The target was a bacterial restriction endonuclease domain-containing protein.

Target sequence: MKFAHPSEKTFSEHLDLFDIEWIYEPVSFPLEWGSGSIKKMFTPDFYLPTLNLFVEITTMNQNLITKKRKKLKMARKLYPNLNFKLFNEEDFYNILSKNNSEIIQETIAS

Starting minibinder sequence: MAELKLPLKSGKNLTLTLSGDKESDDGEAELNGKRLIAIRLPHAETLKGIKARLYLKEPSKRRYEPLNLTKEEAKKVDKAFEEYKNQ

Modelled complex:
């Protein structure tokens, strides 16, 4: 399995440890359309089927975090029936150790 | 129960068996004799008219892998799921 970033590999290893099923780069969501083409796409890093949750992993780079938050906000607006979550490396240790109901509630609240 | 037997362009043989909840997009699969779990996950473009993708995993693993399908093969897989839902 080849990941675009080491933090994605680490996240997948933690998903395995916590017995959570996953798909890497599951689907791409159009966010913006132009004449005859899709102008902006969003591909979450993971989909977690048992949680019905699309996950984007981010690093400590502030410019990248800001861009990812904007994309996530657009995706949530365009696809309100889908659950999207942005995780940094510190957050996902804490979140993955919780039970499924707590993860789902935090996803909806954020 | 529905069954799709689909010889793939890759030379592998897919058997897809749908027997569970008609509202779910999951099933059992066999690929060249190997028993797998299958799910169909709509692509975002399928929400806008693009075909869904089929994913397979070993029962003991957590990772699903996409099954590489031609356009015609993907249509047959989608048709099997839709027909099962409408039985």
């Amino acid at each position: 399995m080849k990941f675009a970033h080491p933090s994605e590999k680490t996240f997948s290893e933690h998903l395995d440890l916590f017995d959570i099923e996953w798909i890497y780069e599951p689907v791409s969501f159009p966010l913006e359309w132009g004449s005859g083409s899709i102008k902006k796409m969003f591909t979450p890093d993971f989909y977690l089927p048992t949680l019905n949750l699309f996950v984007e992993i981010t690093t400590m780079n502030q410019n990248l975090i800001t861009k990812k938050r904007k994309k996530l906000k657009m995706a949530r607006k365009l696809y309100p029936n889908l659950n999207f979550k942005l995780f940094n490396e510190e957050d996902f240790y804490n979140i993955l150790s919780k039970n499924n109901s707590e993860i789902i509630q935090e996803t909806i609240a954020s | 129960m529905a069954e799709l037997k689909l010889p793939l362009k890759s030379g592998k043989n897919l058997t897809l068996t749908l027997s569970g909840d008609k509202e779910s997009d999951d099933g059992e699969a066999e690929l060249n004799g190997k028993r797998l779990i299958a799910i169909r996950l709509p692509h975002a473009e399928t929400l806008k008219g693009i075909k869904a993708r089929l994913y397979l995993k070993e029962p003991s693993k957590r990772r699903y892998e996409p099954l590489n399908l031609t356009k015609e093969e993907a249509k047959k897989v989608d048709k099997a799921f839709e027909e099962y839902k409408n039985q």

All structures and outcomes described here are computational predictions, and none has been tested by experiment.

## Variant 1: R62E

Binder loop residue R62 lay against target D16, D19, I20 and E21, forming a salt bridge with D19 and a backbone hydrogen bond with W22. R62E was predicted to make the design bind far worse. No reliable complex emerged, probably because a negative side chain was repelled by this acidic patch. The starting sequence remained the working design.

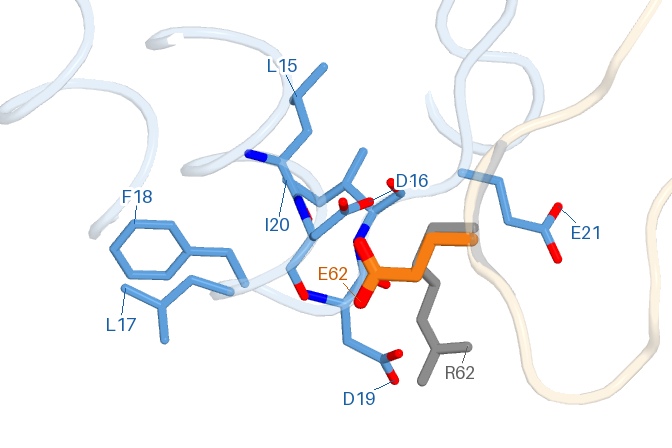
R62E laid onto the earlier pose near target D16, D19, I20 and E21, with the old side chain in gray, the new one in orange and target residues in blue. Here and below, any dashes link polar atoms that lie close in one sampled model; only those that persist from model to model count as bonds in the text.

## Variant 2: K57Y

K57, on the binder's fifth strand, rested against target E21 and formed a salt bridge with it. The K57Y variant was expected to leave the binder much less able to bind, and was set aside. Its placement on the target was uncertain, plausibly because neutral tyrosine could not replace the charge pairing.

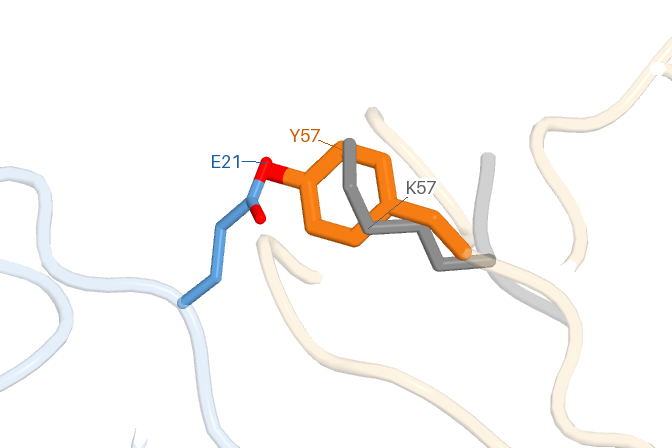
K57Y superimposed on the earlier pose, beside target E21.

## Variant 3: L41V

Binder loop residue L41 made nonpolar contact with target V27 and Y47. In mutant L41V, predicted binding was diminished, and leucine was retained. Valine still touched target Y47 but exchanged V27 for F54, while binder A44 reached target Y79. These additions apparently did not compensate for the altered fit around V27.

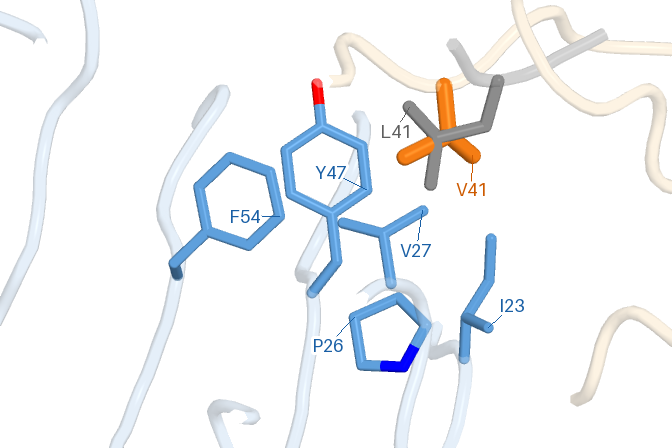
L41V among target V27, Y47 and F54.

## Variant 4: R63I

Binder R63, in a loop, leaned on target M1 and W22. R63I made modelled binding far weaker and was not kept. The binder could not be positioned with confidence. A long, flexible arginine can lie along a tryptophan ring, an arrangement that the short, branched isoleucine may have been unable to reproduce.

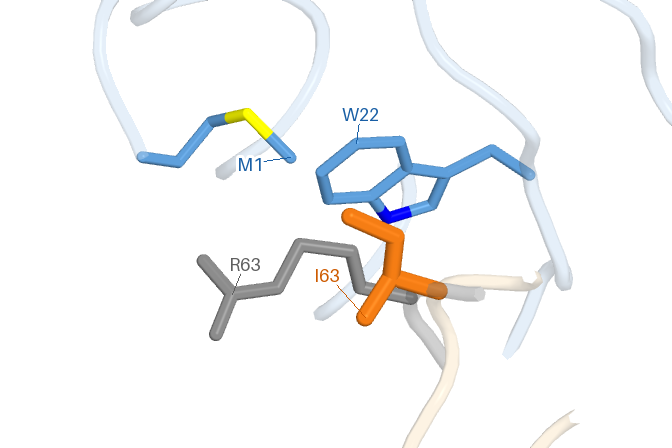
R63I beside target M1 and W22.

## Variant 5: Y55V

Y55, on the binder's fifth strand, touched target I23 and hydrogen-bonded to the backbone of target P26. The Y55V variant was predicted to leave the binder less able to bind, so tyrosine stayed. Valine maintained the I23 contact but had no hydroxyl for the hydrogen bond, a likely cause of the decline.

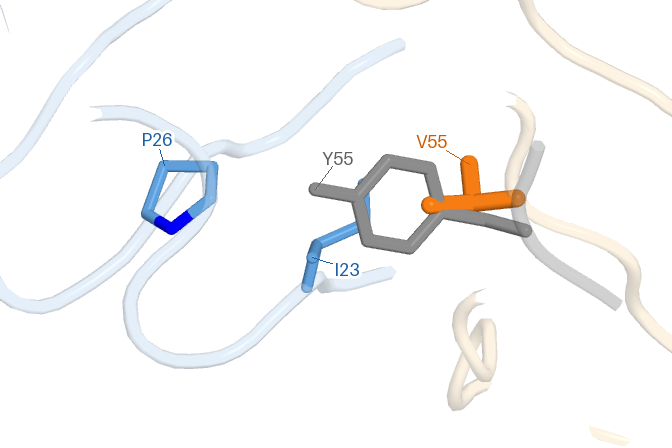
Y55V with target I23 and P26.

## Variant 6: Y64R

Binder loop residue Y64 lay against target E21 and I23, hydrogen-bonded to E21 and paired its backbone with that of target W22. With Y64R, computed binding was greatly diminished, and the change was dropped. No dependable bound arrangement was found. Although arginine might have complemented E21 in charge, the site seemed to need the aromatic ring or its hydroxyl.

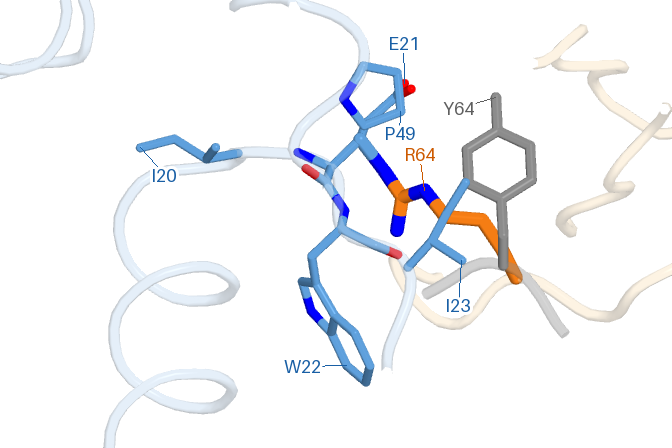
Y64R near target E21, W22 and I23.

## Variant 7: R62F and Y64R

This variant replaced both binder R62, the salt-bridge partner of target D19, and binder Y64, which contacted target E21 and I23. Together, R62F and Y64R were predicted to make binding far worse, and neither was adopted. The modelled complex was unreliable. Since Y64R had been very damaging alone, the effect of phenylalanine could not be separated.

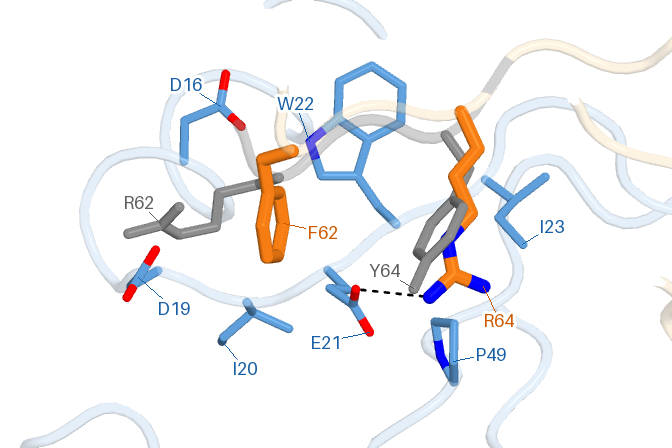
R62F and Y64R along target D19, E21, W22 and I23.

## Variant 8: R62P

Binder R62 engaged target D19 through its side chain and target W22 through its backbone. The R62P variant was expected to leave the binder far less able to bind, and was discarded. It gave no trustworthy pose. Proline removed the positive charge and the backbone amide hydrogen, and may also have distorted the loop.

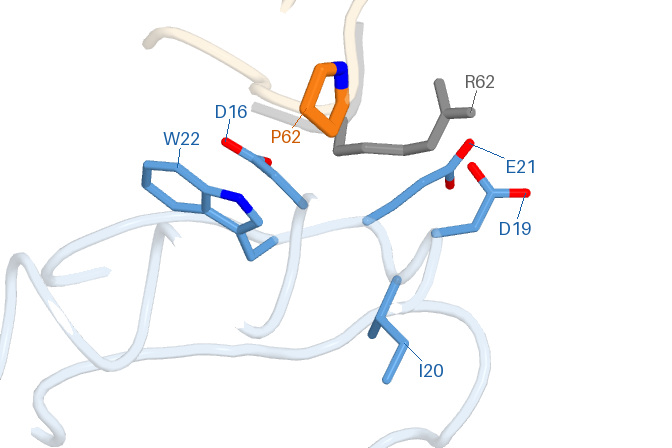
R62P overlaid on the earlier pose, with target D16, D19 and W22.

## Variant 9: K57H

Histidine replaced binder K57, which had paired with target E21. Predicted binding of mutant K57H was sharply diminished, leaving the working design unchanged. Its contacts could not be assigned reliably. Histidine is shorter than lysine and mostly uncharged at neutral pH, so this result, like K57Y, suggested a need for positive charge within reach of E21.

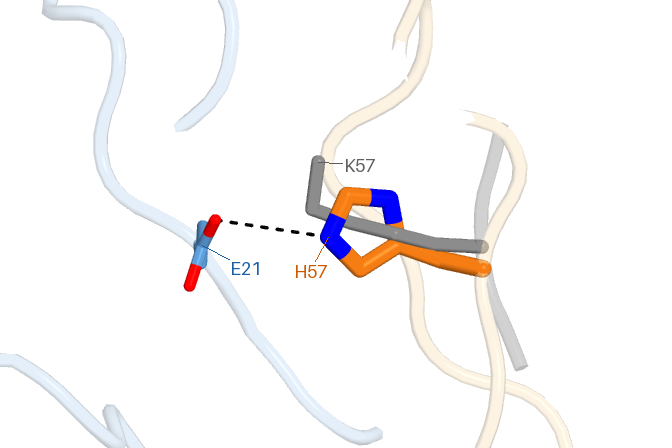
K57H beside target E21.

## Variant 10: K48W

Binder loop residue K48 had no persistent contact with the target. K48W made essentially no difference to predicted binding and was not carried forward. The tryptophan did settle against target P30 and I38, but the contacts did not explain why this added surface brought no benefit.

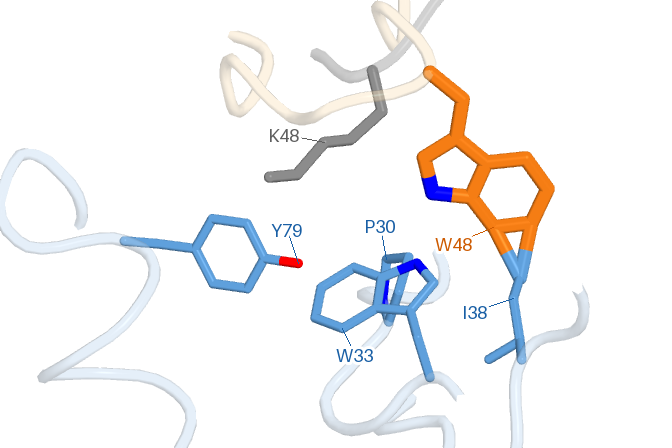
K48W near target P30, W33, I38 and Y79.

## Variant 11: L41D

Aspartate took the place of binder L41, which had rested on target V27 and Y47. The L41D variant was computed to be much less able to bind, and was rejected. No convincing complex was obtained, probably because burying a carboxylate against this largely nonpolar surface was costly.

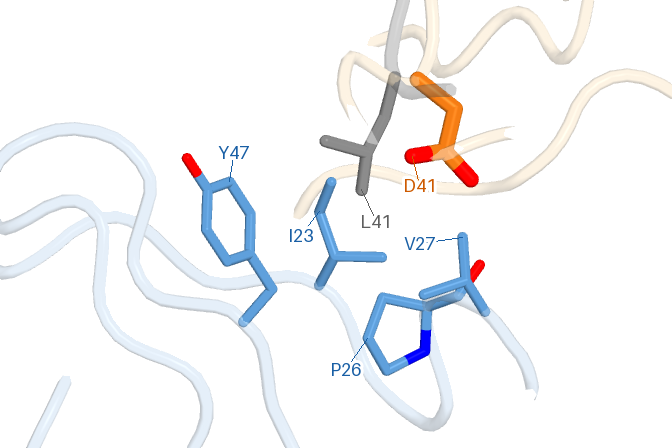
L41D placed on the earlier pose, among target I23, P26, V27 and Y47.

## Variant 12: Y64T

Threonine replaced binder Y64, whose side chain had met target E21 and I23. In mutant Y64T, modelled binding was severely diminished, and tyrosine was kept. The binder's position was again uncertain. Threonine has a hydroxyl but lacks tyrosine's reach and flat surface, so, together with Y64R, it pointed to a need for the larger aromatic side chain.

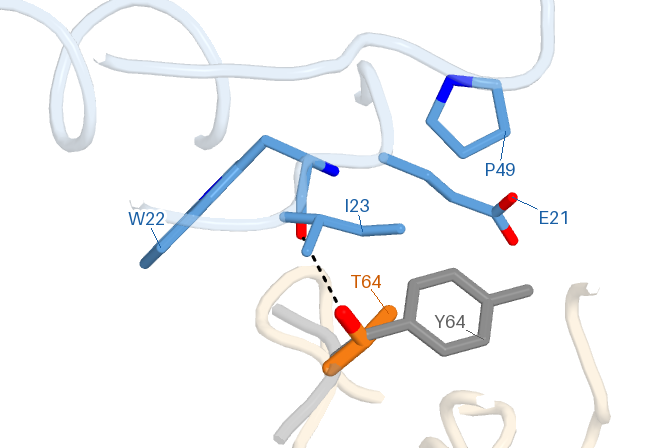
Y64T with target E21, W22, I23 and P49.

## Variant 13: D26R

D26, on the binder's third strand, made no consistent contact with the target. D26R was predicted to make the binder bind better, and this variant became the working design. The arginine formed a salt bridge with target E21. Both that pairing and the removal of a negative charge near an acidic surface may have contributed.

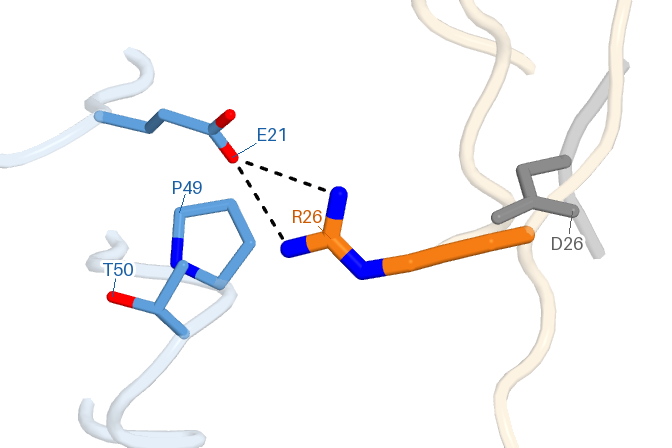
D26R near target E21, P49 and T50.

## Variant 14: I39S

In the new working design, I39 on the binder's fourth strand touched target I23 and P49. The I39S variant was expected to leave the binder about as able to bind as before, and was not retained. Serine stayed in contact with P49 but lost I23, suggesting that nonpolar bulk here contributed little.

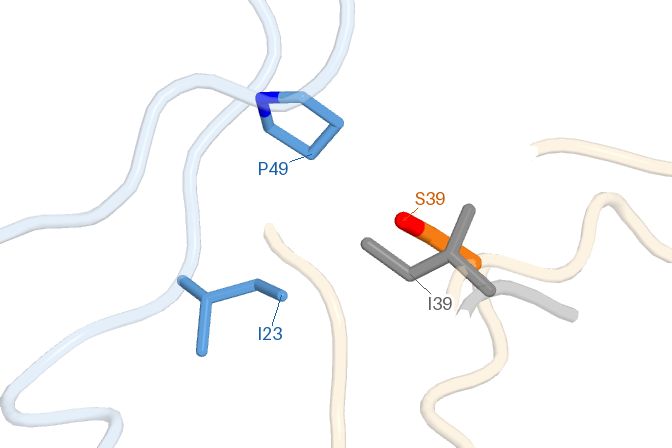
I39S beside target I23 and P49.

## Variant 15: A44P and K57R

Binder loop residue A44 had no regular partner on the target, whereas binder K57 formed a salt bridge with target E21. In the double mutant A44P and K57R, predicted binding was enhanced, and both changes joined D26R in the working design. R57 preserved the contact and salt bridge with E21, while P44 made no lasting contact. Arginine may have paired more favorably, or proline may have stiffened the loop, but neither change was tested alone.

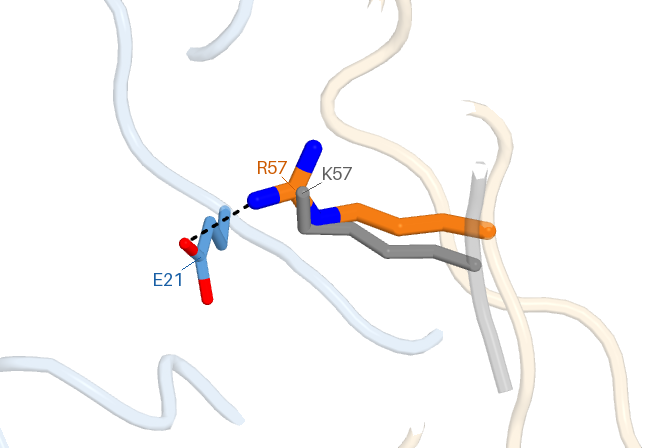
K57R beside target E21.

## Variant 16: L41P

Proline replaced binder L41, the loop residue lying against target V27 and Y47. L41P made the design bind better in the prediction and was carried forward. The binder shifted on the target, bringing P41 against target I23, P26 and Y47. Binder P42 gained contacts with target F54 and L82, and binder H43 with target V27. Meanwhile, binder L47 parted from target F29, and binder Y55 lost its hydrogen bond to target P26.

Proline may have reshaped the loop so that its neighbors covered more nonpolar surface, including the V27 contact that valine had given up. Valine and aspartate had, however, been tested before D26R, A44P and K57R were present.

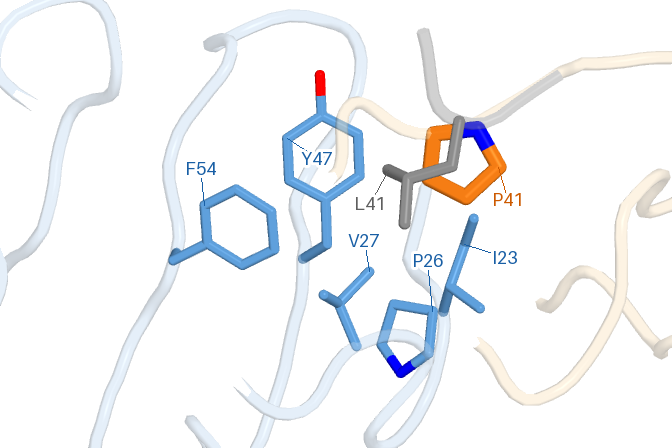
L41P among target I23, P26, V27, Y47 and F54.

## Variant 17: R62K

Binder R62 now touched target D19 and I20, retaining its salt bridge with D19 and its backbone hydrogen bond with W22. The R62K variant was predicted to leave the binder roughly as able to bind, and arginine was kept. Lysine reproduced these interactions and also touched target E21. Set against glutamate and proline, this suggested that a long, positive side chain mattered more than arginine specifically.

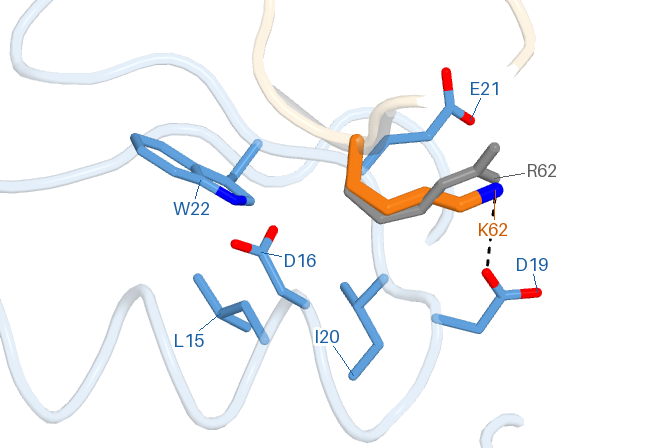
R62K near target D19, I20, E21 and W22.

## The final design and the target's preferences

The best design carried D26R, L41P, A44P and K57R. It was predicted to bind far better than the starting design, and its interface was modelled with confidence.

Final sequence: MAELKLPLKSGKNLTLTLSGDKESDRGEAELNGKRLIAIRPPHPETLKGIKARLYLREPSKRRYEPLNLTKEEAKKVDKAFEEYKNQ

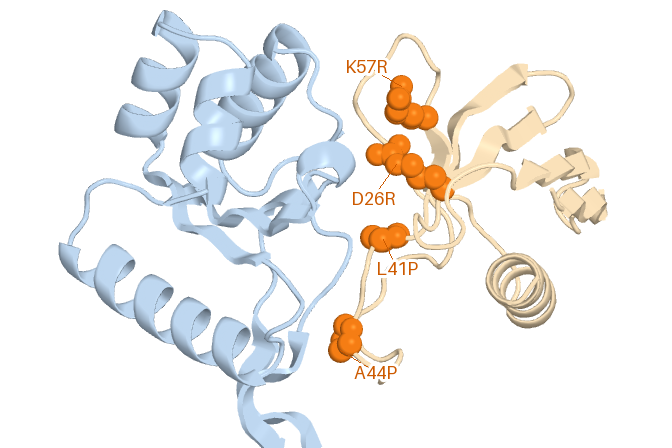
The whole final complex, with the target in pale blue, the binder in pale orange and the side chains that differ from the start as orange spheres.

The predictions favored long, positive side chains facing the target's acidic residues: arginine or lysine at binder position 62 for target D19, and arginine at binder position 26 with arginine or lysine at 57 for target E21. They also favored keeping binder R63 against target M1 and W22, and binder Y64 against target E21 and I23, with the backbone at binder positions 62 and 64 hydrogen-bonded to target W22.

On the neighboring nonpolar surface, the predictions preferred tyrosine to valine at binder position 55, and proline at 41, both meeting target I23 and P26. Binder P42 and H43 extended this patch, and in the final complex binder P44 also reached target V27, F29, P30 and Y79. Backbone hydrogen bonds joined binder G49 to target S28 and binder K51 to target P26. Binder positions 39 and 48 were indifferent to the changes tried.

The changes to avoid, on these predictions, were loss of positive charge at binder position 57 or 62, isoleucine at 63, nonaromatic replacements for Y55 or Y64, and valine or especially aspartate at 41. Proline depended on its setting, being favored at binder position 41 against nonpolar surface but strongly disfavored at 62, where both charge and backbone engaged the target.